The target is translation initiation factor IF-1: MKDNVIVVEGEVIENLPNTLFKVKLFNSEKVILCYLSGKMRKNYIKILPGDKIRAEITPYDLNRGRIVYRI

The starting antibody Fv, with heavy (HC) and light (LC) chains each numbered sequentially: VH: QVQLVQSGAEVKKPGSSVKVSCKASGGTNKYYSISWVRQAPGQGLEYLGYIIMYFLSTNYNEKFKGRVTITADKSTSTAYMELSSLRSEDTAVYYCARKDPYKRPGKEQVFVWGQGTMVTVSS VL: DVVMTQSPLSLPVTLGQPASISCRSSQSLVDVDGDNLLNWFQQRPGQSPRRLIYKGSNRASGVPDRFSGSGSGTDFTLKISRVEAEDVGVYYCMQDFDIIDTFGQGTKLEIK

Folding the sequences together gives this model.
């Protein structure tokens, strides 16, 4: 069951193996590890360094996010 | 219950700066954001930007980028908006608004407004 | 930026009659989960705004059931089934889909 989600926005600073991305939150020192949402994967969305994205974080793992939109 | 209390009205001269505070109280969620919105006399609502309290992450409406700075003090649950290089057209009521994290499935997100702070810019 | 366009901008209504306000966005407001990220706010004279509708069609807590929201994607409507004197004020749609929230111009509802 889904709990609260924290919506955050930031910039992709690095692509990593296994379709993971380092994302720096806007105007913050916080960097999180992100993965694409299932819907974005199904639509073959490509994410590159410099892209601005929106991600969802759960309170249970504040260092991981699910990318839900490329801005 | 969640409440936002803003600092009092200010009268400023052109070219100066103003800093408005917004203190959040109530509620149990620490991951909320504070947004800033202004309303010139007789006009509509205009969004300035936000801060996510837990991360101190901010973003700004490009129209105001360079003149607006949003900060927060997590220990006092207080957000601040500073607008510099004031002009007469910056005369407005400045609101803060709190959004708690989006709940799933389908539960209502907390979304409340402060009482507003009148900022008057005149010579 | 996502541009939000309301119509009408002025809405005189007879007490007890229905009212309808339209809001159109320059792009779809549907998120990855299928929710329409569109809000309706009421601002009574001299007061802060309060939310009436969230996610396009859900009434906020404490809002009378005479208020309803409908629409999806880019076209949204707020309806008041029977206008009461306390409904006087300005109504705004707002999207929170994009990074920067944007508002419609507002619709001033008056009793004629």
């Amino acid at each position: 069951m889904k709990d609260n989600v924290i919506v955050v926005e930031g910039e992709v600073i690095e692509n990593l193996p296994n379709t993971l991305f380092k994302v720096k939150l806007f105007n913050s020192e916080k960097v999180i590890l992100c993965y694409l949402s299932g819907k974005m994967r199904k639509n073959y969305i490509k994410i590159l360094p410099g892209d601005k994205i929106r991600a969802e974080i759960t309170p249970y793992d504040l260092n991981r996010g699910r990318i839900v939109y490329r801005i | 219950q969640v409440q936002l209390v803003q600092s009092g009205a200010e009268v400023k001269k052109p070219g100066s700066s103003v800093k408005v505070s917004c203190k959040a109280s109530g509620g149990t969620n620490k991951y909320y954001s504070i947004s800033w919105v202004r309303q010139a006399p007789g006009q509509g609502l205009e969004y300035l930007g936000y801060i996510i309290m837990y991360f101190l992450s901010t973003n700004y409406n490009e129209k105001f980028k360079g003149r607006v700075t949003i900060t927060a003090d997590k220990s006092t649950s207080t957000a601040y908006m500073e607008l510099s290089s004031l002009r007469s057209e910056d005369t407005a009521v400045y609101y803060c608004a709190r959004k708690d994290p989006y709940k799933r499935p389908g539960k209502e997100q907390v979304f409340v407004w402060g009482q507003g702070t009148m900022v008057t810019v005149s010579s | 930026d996502v541009v939000m366009t309301q119509s009408p901008l002025s809405l005189p209504v007879t007490l007890g009659q229905p009212a309808s306000i339209s809001c159109r966005s320059s792009q779809s407001l549907v998120d990855v989960d299928g929710d329409n990220l569109l809000n309706w706010f009421q601002q009574r004279p001299g007061q802060s705004p309060r939310r009436l509708i969230y996610k396009g069609s859900n009434r906020a807590s404490g809002v009378p059931d005479r208020f309803s929201g409908s629409g999806s994607g880019t076209d949204f409507t707020l309806k008041i089934s029977r206008v009461e004197a306390e409904d006087v004020g300005v109504y705004y749609c707002m999207q929170d889909f994009d990074i920067i929230d944007t508002f419609g111009q507002g619709t001033k509802l008056e009793i004629k």

All structures and binding effects described here are computed predictions, not measurements.

## Design 1: HC I52L

HC I52L is predicted to leave the binder holding the target more tightly than the starting design does. Both side chains rest against target V8 from CDR-H2, so the contacts do not explain the gain, although leucine's different branching may fit better. This design becomes the reference, the best so far and the base for the next mutation.

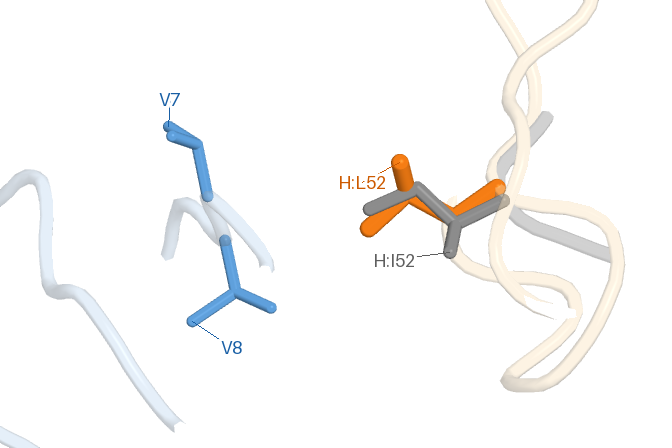
HC I52L beside target V7 and V8, with the old side chain gray, the new one orange and target residues blue. These views use one predicted model apiece and draw its polar contacts as dashes; the description keeps to bonds found in a majority of the models.

## Design 2: HC N29L

Applied to the reference, HC N29L is expected to disfavor binding. The CDR-H1 asparagine hydrogen-bonds to target N4, whereas the leucine side chain cannot and finds no lasting contact in exchange. Asparagine is retained.

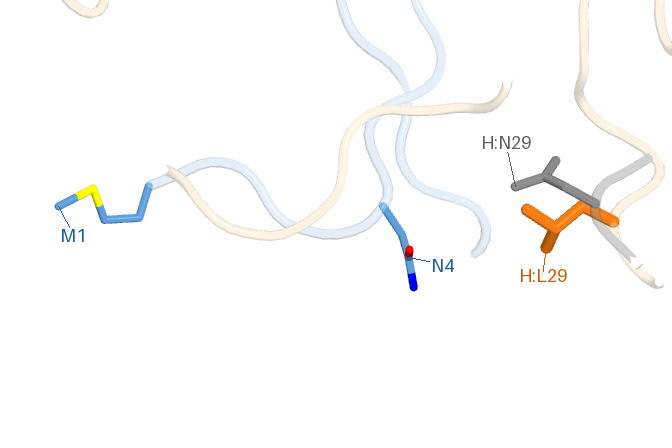
HC N29L with target M1 and N4.

## Design 3: HC Y50N

HC Y50N, when placed in the reference, shifts predicted binding unfavorably. The CDR-H2 tyrosine hydrogen-bonds to target E9, which the shorter asparagine apparently cannot reach. LC I99 also loses contact with target I71, and a new salt bridge between LC D98 and target R54 does not appear to compensate. The mutation is dropped.

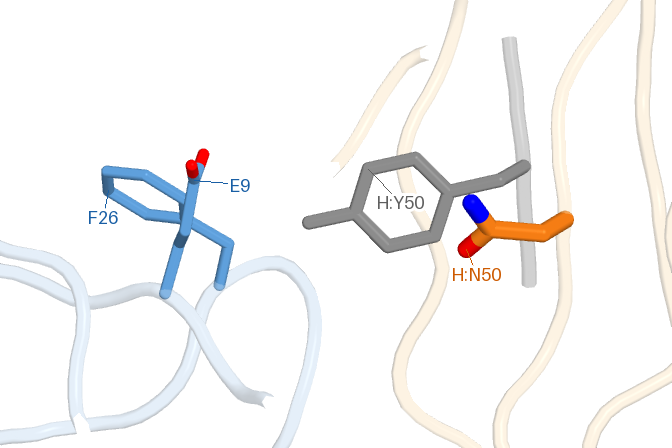
HC Y50N with target E9 and F26.

## Design 4: HC T58S and LC D98N

Together, HC T58S and LC D98N seem to help binding in the model. In CDR-H2, serine keeps threonine's backbone hydrogen bonds to target F26 and N27 but gives up a further bond to N27, while neighboring HC S57 gains packing against target L25. In CDR-L3, asparagine bonds to target R54 through its side chain, where aspartate uses its backbone. Neither mutation can be credited alone, and both enter the reference.

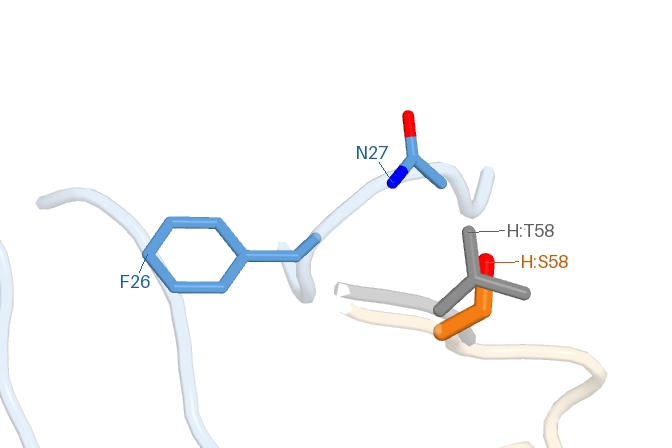
HC T58S with target F26 and N27.

## Design 5: HC Y31A

With HC Y31A in place, the binder is predicted to underperform the reference by a wide margin. The CDR-H1 tyrosine spans target I6, P59 and L62, whereas alanine reaches only I6. The pose shifts, breaking the hydrogen bonds from HC Y50 to target E9 and from HC Y102 to target V5. The ring may therefore help seat the heavy chain, and it is kept.

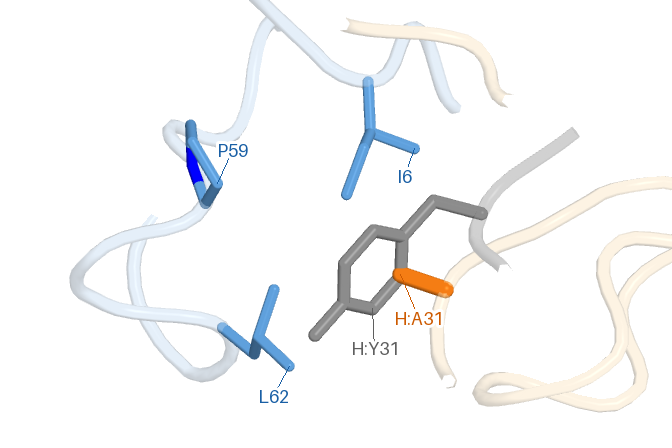
HC Y31A with target I6, P59 and L62.

## Design 6: HC P101T and LC F97Y

The computed affinity of the variant carrying HC P101T and LC F97Y comes out ahead of the reference. In CDR-H3, proline's packing against target N4 and I6 gives way to a main-chain hydrogen bond with V7, plausibly because threonine has the backbone NH that proline lacks. HC Y102 gains contacts with target N4 and I6, although HC Y31 leaves target P59 and L62.

In CDR-L3, tyrosine preserves phenylalanine's backbone bond to target R54 and its packing against Y69. The larger structural change is thus in the heavy chain, but the mutations are not tested separately. Both join the reference.

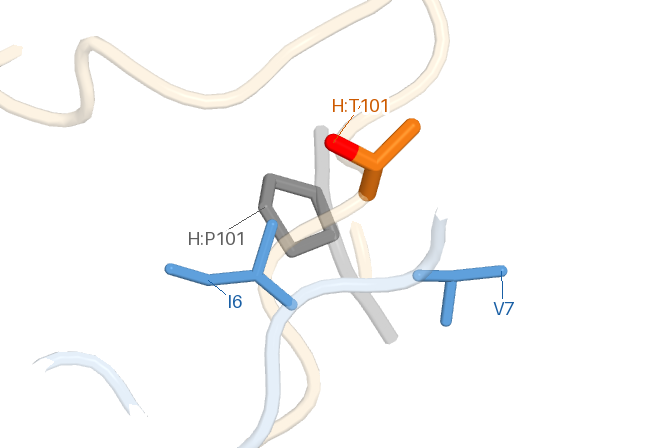
HC P101T with target I6 and V7, the old binder superimposed on the new pose.

## Design 7: HC S57Y and LC I99E

HC S57Y with LC I99E is predicted to leave the binder holding the target far less tightly. The variant cannot be placed reliably, so only the old contacts offer clues. The CDR-H2 serine bonds to the backbone of target F26, and the CDR-L3 isoleucine lies against target E9, F26, K52, I53, Y69 and I71. Tyrosine may crowd the first site, while glutamate would bring a negative charge to a largely hydrophobic patch beside E9. Neither is kept.

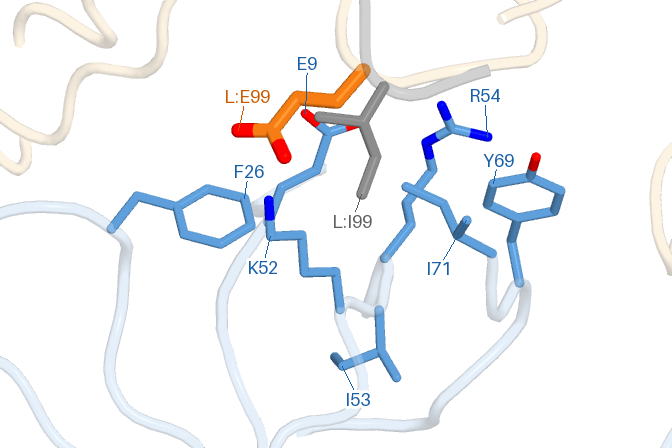
LC I99E, superimposed on the earlier design's pose, with target E9, F26, K52, I53, R54, Y69 and I71.

## Design 8: HC Y54V and HC N59V

Introduced into the reference, HC Y54V and HC N59V disfavor modeled binding. Of these CDR-H2 positions, 59 still meets target F26, but 54 no longer reaches target L62. LC N98 also loses its bonds to target R54 and Y69. Removal of the ring is a plausible but unisolated cause, and the pair is discarded.

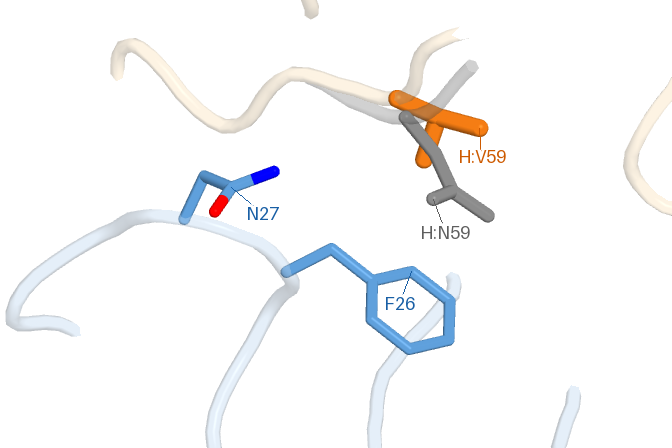
HC N59V with target F26 and N27.

## Design 9: HC T101M and HC Y102N

HC T101M and HC Y102N, when placed in the reference, shift predicted binding sharply for the worse. Methionine keeps the main-chain bond to target V7 and adds packing there. Asparagine preserves tyrosine's contacts with target N4 but not I6, and HC P105 comes away from target D3 and N4. A hydrogen bond at position 102 may be insufficient without aromatic bulk, though methionine could share the cost. The reference stands.

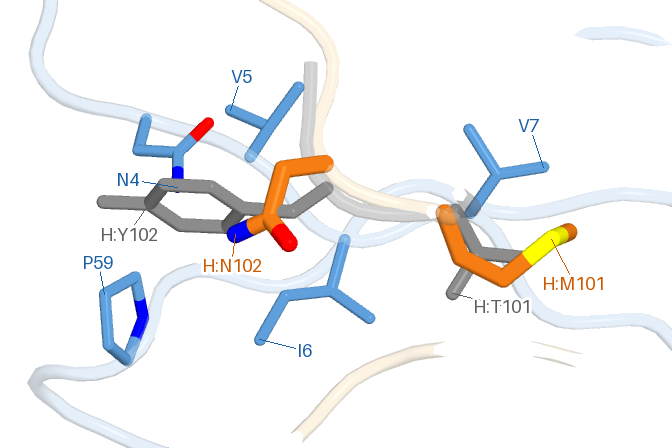
HC Y102N and HC T101M with target N4, V5, I6, V7 and P59.

## Design 10: HC S58A and HC R104K

The pairing of HC S58A and HC R104K seems not to matter for predicted binding. Alanine keeps both bonds to target F26 and N27, which require only its backbone. In CDR-H3, arginine's packing against target N4 gives way to a glancing lysine contact with D3. HC K103 loses its packing against target V5 and V7 and its salt bridge to E56, suggesting that these are dispensable or offset by new contacts with target M1 and D3. The reference is unchanged.

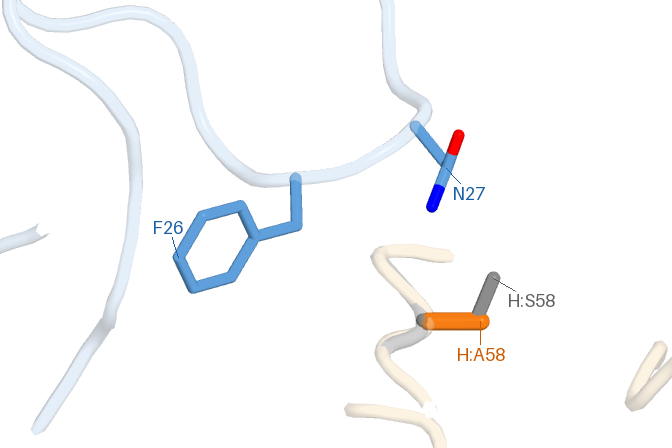
HC S58A with target F26 and N27.

## Design 11: HC L52F and HC Y102G

With HC L52F and HC Y102G in place, the binder is expected to fall far short of the reference. It adopts a different pose, in which position 52 meets target E9 and F26 instead of V8, and position 102 leaves target N4 and I6 and only grazes K24. Either added bulk near V8 or a flexible glycine in place of the CDR-H3 ring could unseat the binder. Both are rejected.

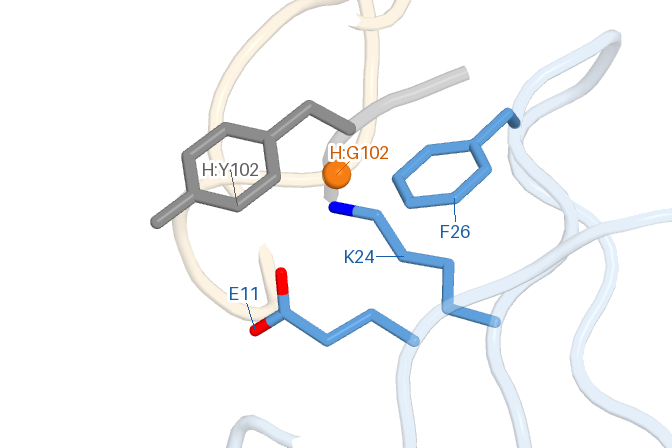
HC Y102G with target E11, K24 and F26, the old binder superimposed on the new pose.

## Design 12: HC Y50K and HC K103G

The computed affinity of the variant carrying HC Y50K and HC K103G comes out behind the reference. Despite its complementary charge, lysine does not replace tyrosine's bond to target E9. Glycine at 103 gives up the contacts with target V5, V7 and E56, and its main chain pairs with D3 instead of V5. The pose shifts and HC T101 loses its bond to target V7, so both sites may contribute. Neither mutation is carried forward.

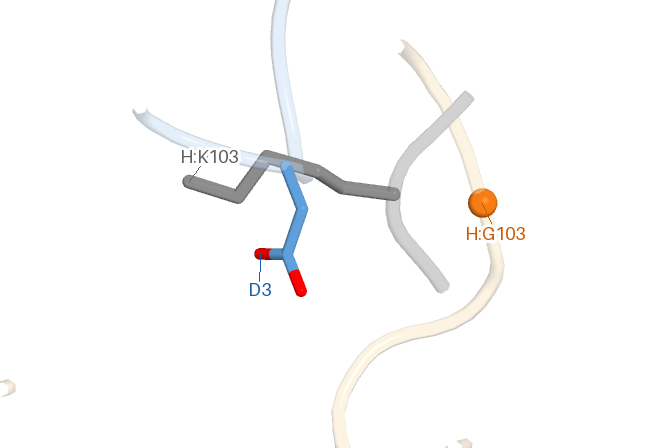
HC K103G with target D3, the old binder superimposed on the new pose.

## Design 13: HC S57V and LC D33E

HC S57V with LC D33E is predicted to leave binding much weaker. Valine lacks serine's hydroxyl, and the bond to the target F26 backbone disappears. In CDR-L1, aspartate sits near the like-charged target E56, whereas glutamate, in a different pose, forms a salt bridge with target K22 and touches V31 but lies near E14. These new contacts probably reflect displacement more than a better fit. The pair is dropped.

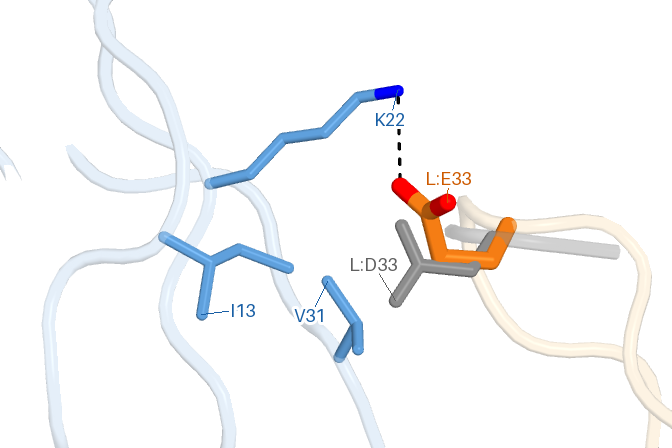
LC D33E with target I13, K22 and V31, the old binder superimposed on the new pose.

## Design 14: HC T101I and HC R104K

Applied to the reference, HC T101I and HC R104K disfavor computed binding. Isoleucine keeps the main-chain bond to target V7 and adds packing against I6, while lysine again leaves target N4 and only brushes D3. LC I99 loses target I53 and Y69. Because HC R104K is tolerated in design 10, isoleucine is the likelier cause, though neither is tested alone. The reference stays.

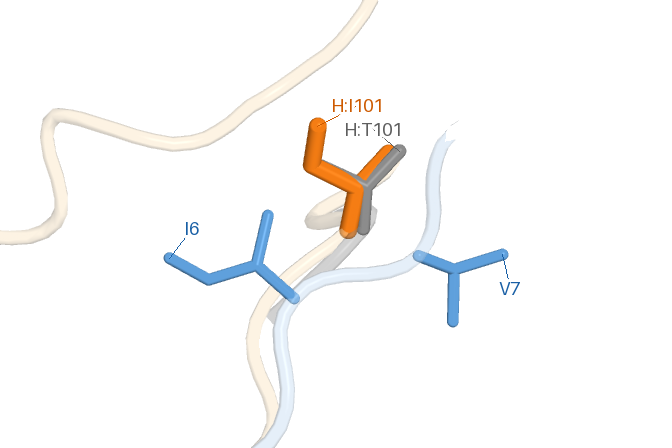
HC T101I with target I6 and V7.

## Design 15: HC N59F and HC K103W

HC N59F and HC K103W, when placed in the reference, produce a large unfavorable shift in predicted binding. Phenylalanine meets target F26 as asparagine does. Tryptophan rests against target D3, giving up lysine's contacts with V5, V7 and E56. The main-chain bond to V5 is lost here and in design 12, hinting at its importance, although each design carries a second mutation. Neither change is retained.

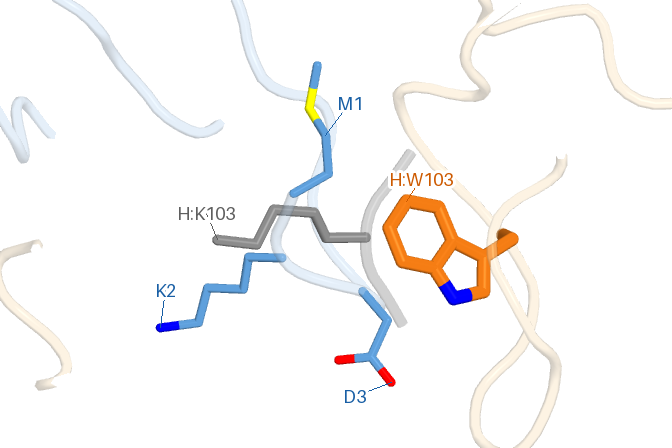
HC K103W with target M1, K2 and D3, the old binder superimposed on the new pose.

## Design 16: LC D96E

LC D96E seems to make no difference to modeled binding. The CDR-L3 aspartate scarcely reaches target R54, whereas glutamate forms a backbone hydrogen bond to it. The contacts do not explain why this brings no gain, and the mutation is not adopted.

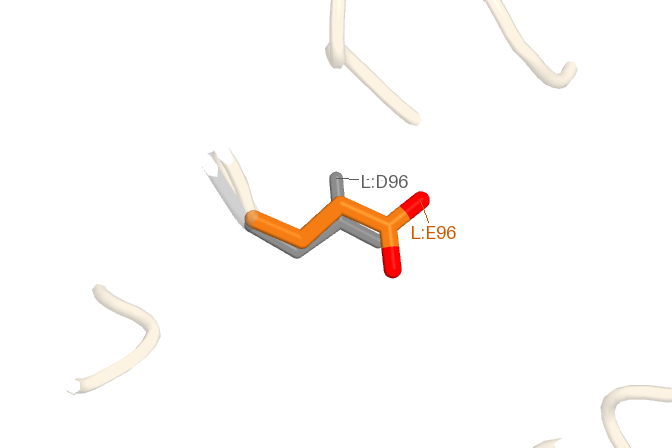
LC D96E, with no target residue close enough to be drawn.

## The resulting binder

The best overall is design 6, which carries HC I52L, T58S and P101T with LC F97Y and D98N. Its interface is modeled confidently, and it is predicted to bind far better than the starting Fv.

Its sequence is: VH: QVQLVQSGAEVKKPGSSVKVSCKASGGTNKYYSISWVRQAPGQGLEYLGYILMYFLSSNYNEKFKGRVTITADKSTSTAYMELSSLRSEDTAVYYCARKDTYKRPGKEQVFVWGQGTMVTVSS VL: DVVMTQSPLSLPVTLGQPASISCRSSQSLVDVDGDNLLNWFQQRPGQSPRRLIYKGSNRASGVPDRFSGSGSGTDFTLKISRVEAEDVGVYYCMQDYNIIDTFGQGTKLEIK

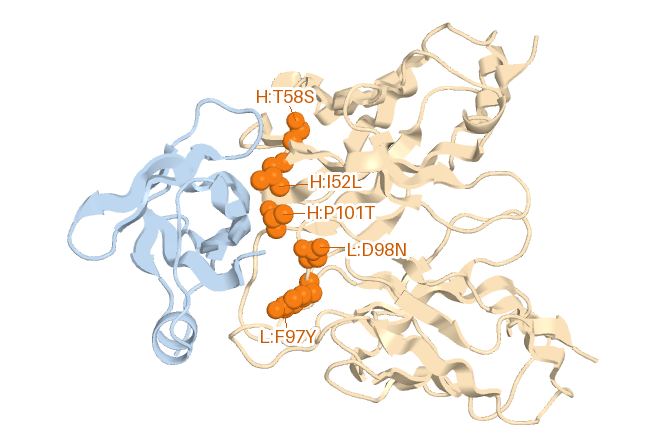
The final complex, with the target pale blue, the binder pale orange and side chains that differ from the start as orange spheres.

The predictions favor a CDR-H3 that pairs its main chain with target V5 and V7, through lysine at HC 103 and threonine at HC 101, while tyrosine at HC 102 covers target N4 and I6. Single mutations support leucine at HC 52 against target V8, tyrosine at HC 50 to reach target E9, an aromatic ring at HC 31 and asparagine at HC 29.

With less certainty, paired mutations favor a small hydroxyl side chain at HC 57, a ring at HC 54 against target L62, and a hydrophobic residue at LC 99, beside LC Y97 and N98, which engage target R54 and Y69. HC 58 acts through its backbone and, like HC 104 and LC 96, appears to tolerate conservative change. The predictions argue against trimming the interface tyrosines, placing a negative charge at LC 99, or adding hydrophobic bulk at HC 52, 57, 101 or 103.